Fitting an antibody to a bacterial oxidoreductase

The surface this antibody covers is made mostly of beta strands, with a stretch of helix beside them, and it mixes greasy side chains with charged and polar ones. It belongs to a bacterial pyridine nucleotide-disulfide oxidoreductase, possibly one domain of the full enzyme. Every structure and outcome here is a computer's prediction, and none is a lab measurement.

The target: MWGTSIIKFFDLTLGRTGLTEQEAKNLQIAYAVETITASDHAGYYPGTEKMDIKLVYHKENNLLLGAQIIGKAGVDKRIDVLATALYNNMTVEQLTDLDLAYAPPYNGVWDPIQQMARKI

The starting antibody Fv: VH: EVQLQQSGPELVKPGASVKMSCKASGYTFTIYDIHWVKQKPGQGLEWIGYINPYNGNTKYNEKFKGKATLTSDKSSSTAYMELSSLASEDSAVYYCARGVEEIPFDYWGQGTLVTVSA VL: NIMMTQSPSSLAVSAGEKVTMSCKSSQSLQPFIGNMYLLAWYQQKPGQSPKLLIYWGSRRVSGVPDRFTGSGSGTDFTLTISSVQAEDLAVYYCHQSGSGYTFGGGTKLEIK

In silico complex, binder last:
Amino acid sequence: MWGTSIIKFFDLTLGRTGLTEQEAKNLQIAYAVETITASDHAGYYPGTEKMDIKLVYHKENNLLLGAQIIGKAGVDKRIDVLATALYNNMTVEQLTDLDLAYAPPYNGVWDPIQQMARKI
Amino acid sequence: EVQLQQSGPELVKPGASVKMSCKASGYTFTIYDIHWVKQKPGQGLEWIGYINPYNGNTKYNEKFKGKATLTSDKSSSTAYMELSSLASEDSAVYYCARGVEEIPFDYWGQGTLVTVSA
Amino acid sequence: NIMMTQSPSSLAVSAGEKVTMSCKSSQSLQPFIGNMYLLAWYQQKPGQSPKLLIYWGSRRVSGVPDRFTGSGSGTDFTLTISSVQAEDLAVYYCHQSGSGYTFGGGTKLEIK
Repeated sequence: MWGTSIIKFFDLTLGRTGLTEQEAKNLQIAYAVETITASDHAGYYPGTEKMDIKLVYHKENNLLLGAQIIGKAGVDKRIDVLATALYNNMTVEQLTDLDLAYAPPYNGVWDPIQQMARKI
Repeated sequence: EVQLQQSGPELVKPGASVKMSCKASGYTFTIYDIHWVKQKPGQGLEWIGYINPYNGNTKYNEKFKGKATLTSDKSSSTAYMELSSLASEDSAVYYCARGVEEIPFDYWGQGTLVTVSA
Repeated sequence: NIMMTQSPSSLAVSAGEKVTMSCKSSQSLQPFIGNMYLLAWYQQKPGQSPKLLIYWGSRRVSGVPDRFTGSGSGTDFTLTISSVQAEDLAVYYCHQSGSGYTFGGGTKLEIK
């Protein structure tokens, strides 16, 4: 149903969970996708790195179907949150409701996951 | 340094089987799948299948189901491909390469030449 | 299954000339994220194993000369060598891994 993996390639970390867009397309699922670029933590704190997040979700009911993240930092944390959400059959809207831990060295006021979910 | 060292050339008779090896070093063997690729003399590259050394899962190109069998041994960091019921069209160089998910085949073995001759 | 078609099958050029070779997929490839496609280019010099040159459609492997450029989207991908060198004598293969694993038929590059 869902699979989660993380791997380092050069200086990038790639994380994924659930279905990719291509897998959803091959299964003929009514899906939609959304992608953002976000910082791993608050920009005024040193060492900020960018990440790209892609969600695959069901077009009609917004059920999370999968996610992919690529970045230099903070990917491991976010992919595991999304894997947990996937395991619990959460919708994209429910991701925005998560009360995730916050401190400036580790994320912004809106975590990248929540920035992504709010855009949908 | 990542290396994939393949076993030496094989000269075999029609109808026989051959089992070749691909020994990995310089990285954690179970993180990457091992893919196998066929190349007949003077011809292009053809994907055979992969094995996930972590859990033993395999995927095959339909063309090679029943022809190729992929296995691995975590303790020796070695992947294996067995080719059965060999015929002249199986004469080729066979490569192993590592890859996983979105990661391309960044390292290849040197190839194993298989020659099927009466 | 996605089929990959390369053209031309072979060509010969003089050193210093620009070369462009094409790789077309039978279905539109979806980027796995952003503009990064699961489309790679491999170089195979005579008697050698294939070597990764370009990954994710357009990213060069460290150590690959700047004269090699990958580009494209959807169904149409190209590899360009801006000023061919003698050591570029090889067959070039494109490869997609988004849905299954499919090599193109190759483009053989010769240097006059």

Residues are numbered sequentially along each chain. At the start, CDR-H3 and light Y55 and W56 gather around target F9, while CDR-L1 lies against target D52, I53, K54 and I70. This design is the first running best, and each trial modifies whichever design holds that place.

Problem: Does light F32T improve or worsen predicted binding?

Solution: It worsens it greatly. The CDR-L1 phenylalanine only grazes target K54 and Q68, yet with threonine no reliable complex emerges. Such faint contacts don't explain the loss, though the ring may help shape the loop.

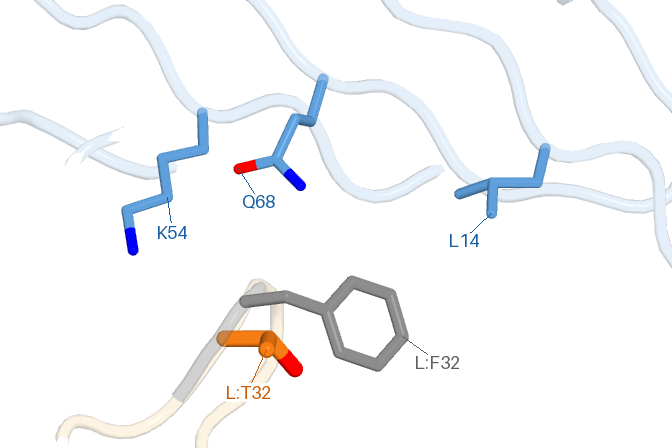
Light F32T near target L14, K54 and Q68, with the old side chain gray, the new one orange and target residues blue. The close-ups each come from a single predicted structure, whose polar contacts are dashed; some don't hold up in repeat predictions, and the text doesn't count them.

Problem: How would you characterise the predicted outcome of heavy D106G + light F32W + light S99T?

Solution: Impaired binding. The tryptophan reaches target L14, Q68 and I70 and hydrogen bonds to K54 and Q68. But glycine in CDR-H3 gives up the contact with target F9, and threonine in CDR-L3 loses a faint touch on Q22. The losses may outweigh the gains, though no single change can be blamed.

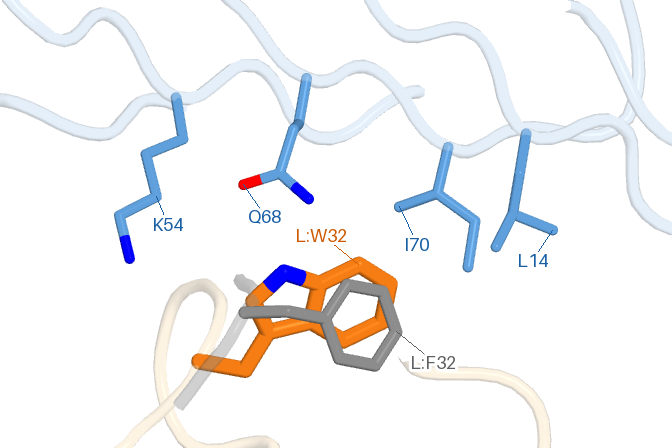
Light F32W with target L14, K54, Q68 and I70.

Problem: Can I order light I33V without expecting to lose binding?

Solution: Yes, predicted binding improves. Valine keeps isoleucine's contacts with target D52, I53, K54 and I70 and adds Q68, while neighbouring light F32 settles against target R16 and T20. Being one carbon smaller may let CDR-L1 sit more snugly, although heavy I31 and Y32 slip off target I7. The change joins the running best.

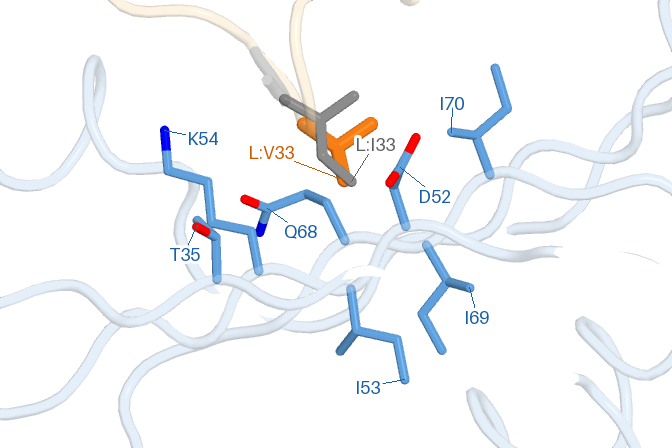
Light I33V among target D52, I53, K54, Q68 and I70.

Problem: Heavy P104L + light Y55K + light G98P is claimed to beat the running best. Agree or disagree?

Solution: Disagree; it is predicted to bind far worse, with no dependable pose. Heavy P104 had rested on target F9 and the framework residue light Y55 on F9 and F10, while light G98 brushed Q22. Lysine seems a poor partner for two phenylalanines, but removing one proline and adding another could also distort both CDR3 loops.

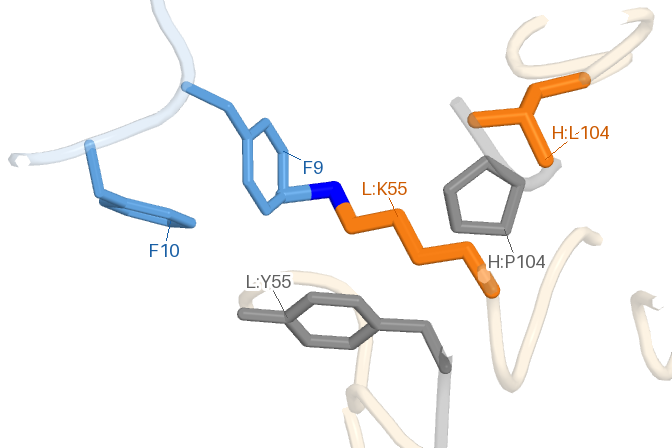
Light Y55K and heavy P104L beside target F9 and F10.

Problem: Is predicted binding impaired by light P31A?

Solution: Yes, severely. The backbone of this CDR-L1 proline hydrogen bonds to target K54. Alanine holds no lasting contact, the antibody shifts, and light Q30 and F32 leave target E21 and R16. Proline's rigid ring probably keeps the loop in the shape that bond needs.

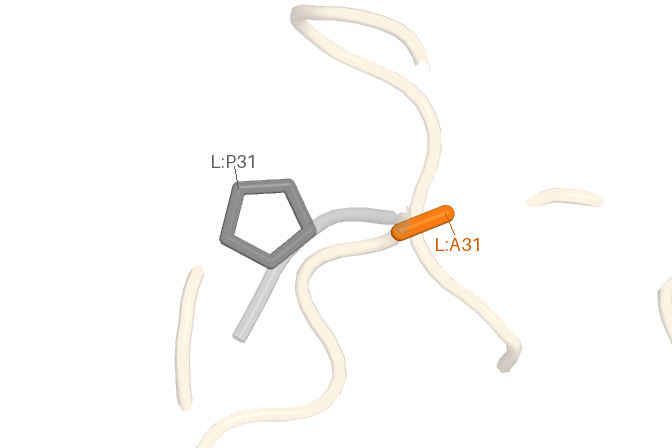
Light P31A, with the old binder laid onto the new pose and no target residue close enough to draw.

Problem: Does light Q30R raise or lower predicted binding?

Solution: It lowers it. The CDR-L1 glutamine lies against E21 on the target helix. Arginine makes a salt bridge there, but also brings its positive charge close to target K25, and heavy E102 loses its salt bridge with target R16. The new attraction apparently fails to cover these costs.

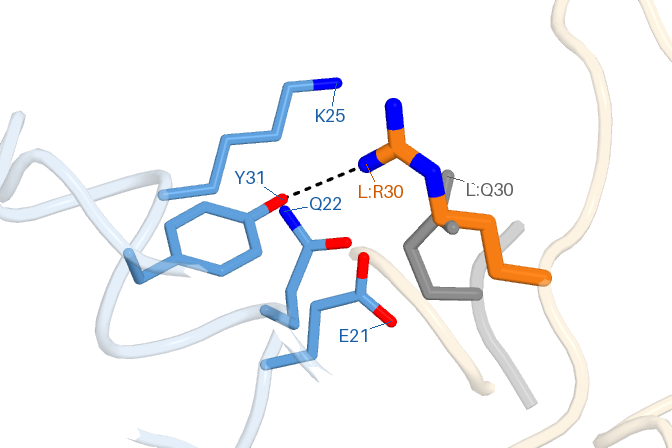
Light Q30R facing target E21, Q22 and K25.

Problem: What is the predicted outcome of light G34S + light Y55D + light G98N?

Solution: Badly impaired binding, with no convincing complex. The two glycines had only skimmed target D52 and Q22, but they may allow turns that other residues resist. Aspartate also puts a charge where tyrosine met target F9 and F10. Any of the three could be responsible.

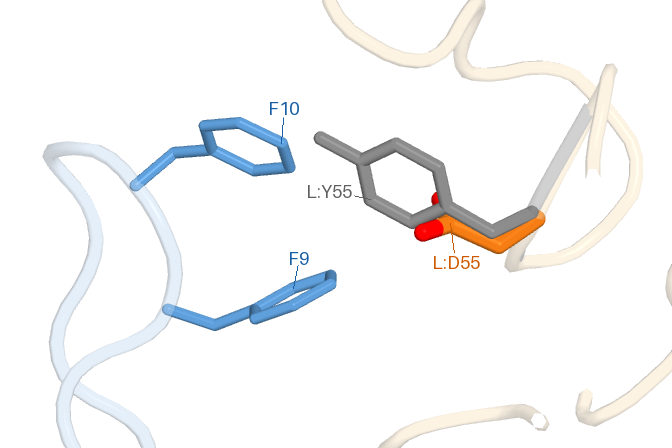
Light Y55D near target F9 and F10, with the variant laid onto the earlier design's pose.

Problem: Is light Q30E + light V33F + light R59L a safe order, going by the prediction?

Solution: No, binding likely drops sharply, and the antibody finds no settled placement. In the previous pose, glutamate would face the like charge of target E21, and phenylalanine would crowd valine's niche among D52, I53, K54, Q68 and I70. Light R59 in CDR-L2 had hardly reached target L12. These effects cannot be separated here.

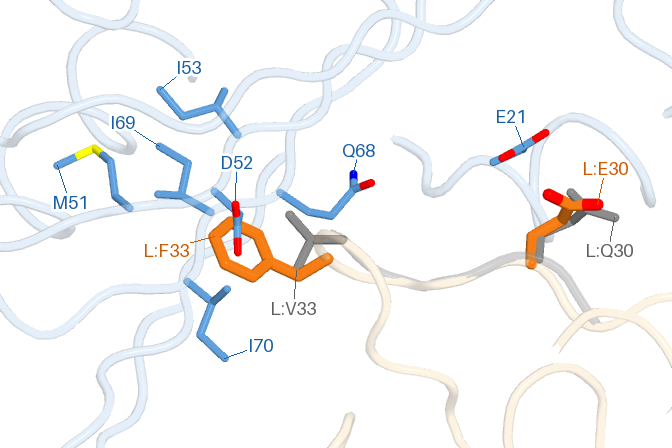
Light V33F and Q30E near target E21, D52, I53, Q68 and I70, with the variant laid onto the earlier design's pose.

Problem: Someone claims heavy D106W outdoes the running best. Do you agree?

Solution: Agree, it is predicted to bind better. Aspartate touches only target F9, whereas tryptophan spans F9 and F10. A broad aromatic ring plausibly suits this greasy pair better than a charge does. Heavy I31 and Y32 return to target I7, heavy E101 takes over the R16 salt bridge from E102, and heavy P104 leaves F9. The tryptophan is carried forward.

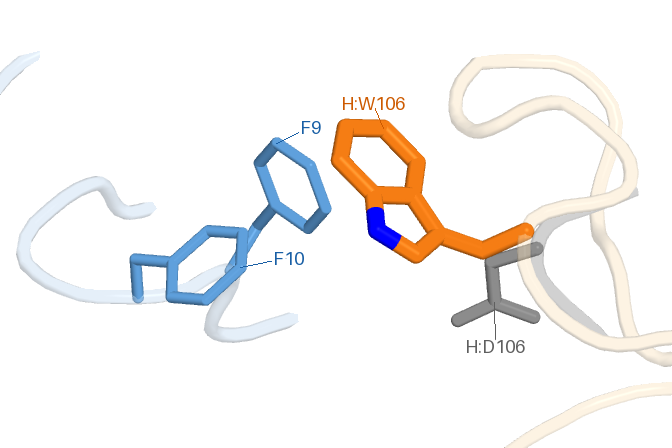
Heavy D106W against target F9 and F10.

Problem: Does heavy I31S + light Q30R + light V33F impair predicted binding?

Solution: Yes, drastically, leaving no trustworthy pose. Serine replaces the CDR-H1 isoleucine that sat on target I7. Arginine, already unfavourable alone, replaces a glutamine that by now contacts both target E21 and Q22. Light V33F has appeared in two collapses, which hints at crowding, but it is never tested alone.

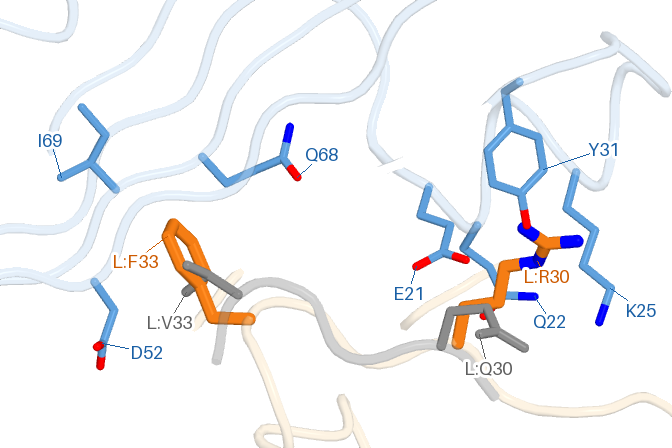
Light V33F and Q30R near target E21, Q22, K25, D52 and Q68, with the variant laid onto the earlier design's pose.

Problem: Can you tell whether light Y55L helps or hurts predicted binding?

Solution: It hurts. Leucine still meets target F9 as tyrosine did, but heavy W106 loses target F10, heavy I31 loses I7, and light S28 loses its backbone hydrogen bond to Q22. Being hydrophobic seems insufficient here. The flat ring may support the surrounding arrangement, which would also fit the failed variants containing lysine or aspartate.

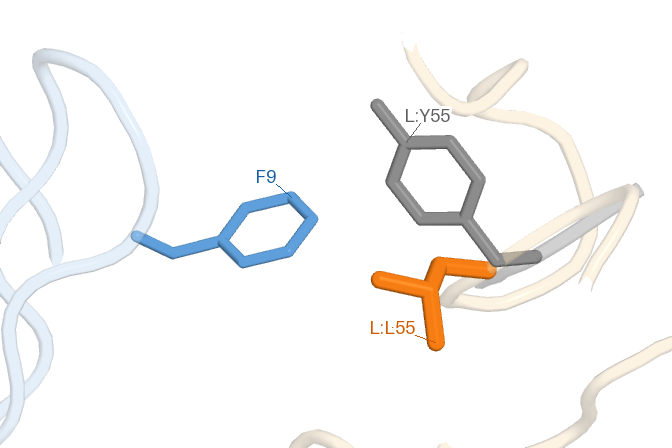
Light Y55L beside target F9.

Problem: How is heavy D33Y predicted to fare?

Solution: Binding is strongly impaired. Neither residue at this CDR-H1 position keeps a contact with the target, so direct contacts don't explain it. The bulky ring may disturb CDR-H3: heavy E101 loses its salt bridge with target R16 and meets I7 instead, while heavy I31 leaves I7.

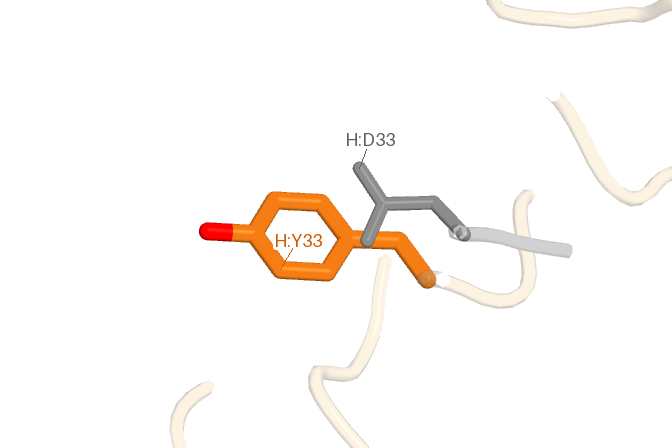
Heavy D33Y, with no target residue close enough to draw.

Problem: Could I order light Q30D and expect binding to hold?

Solution: No, it is predicted to fall. Aspartate forms a salt bridge with target K25 but sits against negative E21, and glutamine's packing and backbone hydrogen bond with Q22 disappear. This mirrors the arginine result. With opposite charges side by side on the helix, either charge seems to gain one partner while repelling the other.

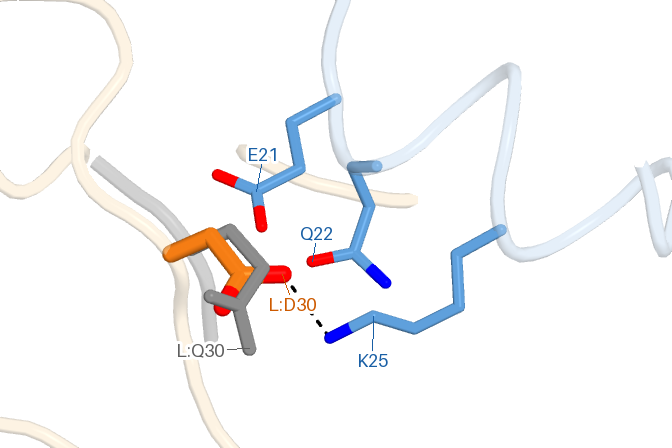
Light Q30D facing target E21, Q22 and K25.

Problem: The claim is that heavy I31T + heavy Y54G + light Q30F surpasses the running best. Agree or disagree?

Solution: Agree, predicted binding is better. Phenylalanine keeps the contacts with target E21 and Q22, including the backbone hydrogen bond, and extends to K25. An uncharged ring can plausibly lie along these side chains without repelling any. Threonine only just reaches target I7, and heavy position 54 in CDR-H2 has no stable contact before or after. Credit belongs to the set, and all three changes are kept.

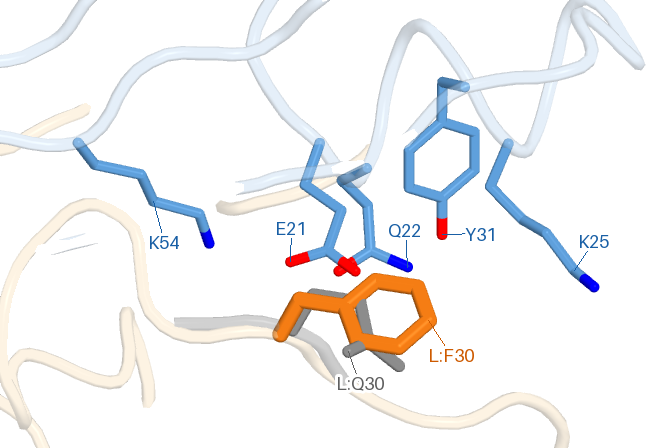
Light Q30F alongside target E21, Q22 and K25.

The best design overall carries heavy I31T + heavy Y54G + heavy D106W + light I33V + light Q30F. It is predicted to bind far better than the start, with a confidently modelled interface.

Its sequence: VH: EVQLQQSGPELVKPGASVKMSCKASGYTFTTYDIHWVKQKPGQGLEWIGYINPGNGNTKYNEKFKGKATLTSDKSSSTAYMELSSLASEDSAVYYCARGVEEIPFWYWGQGTLVTVSA VL: NIMMTQSPSSLAVSAGEKVTMSCKSSQSLFPFVGNMYLLAWYQQKPGQSPKLLIYWGSRRVSGVPDRFTGSGSGTDFTLTISSVQAEDLAVYYCHQSGSGYTFGGGTKLEIK

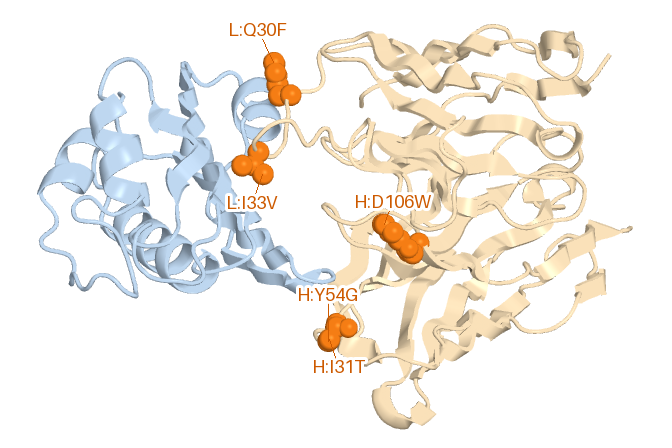
The final complex, with the target pale blue, the binder pale orange and side chains that differ from the start as orange spheres.

The predictions favor aromatic cover for the target's greasy strand surface. Heavy W106 spans target F9 and F10, light Y55 adds to F9, and light W56 reaches F9, L12, L14 and I70. Heavy I103 and Y32 cover target I7, and heavy E101 supplies a negative partner for R16.

In CDR-L1, they favor proline at light 31 for the backbone bond to target K54, phenylalanine at light 32 against R16, T20 and Q68, and a compact valine at light 33. The target helix appears to prefer an uncharged residue at light 30, with phenylalanine in the best design.

They argue against a charge at light 30, giving up the rings at light 31, 32 or 55, and tyrosine at heavy 33. More tentatively, they also argue against bulk at light 33.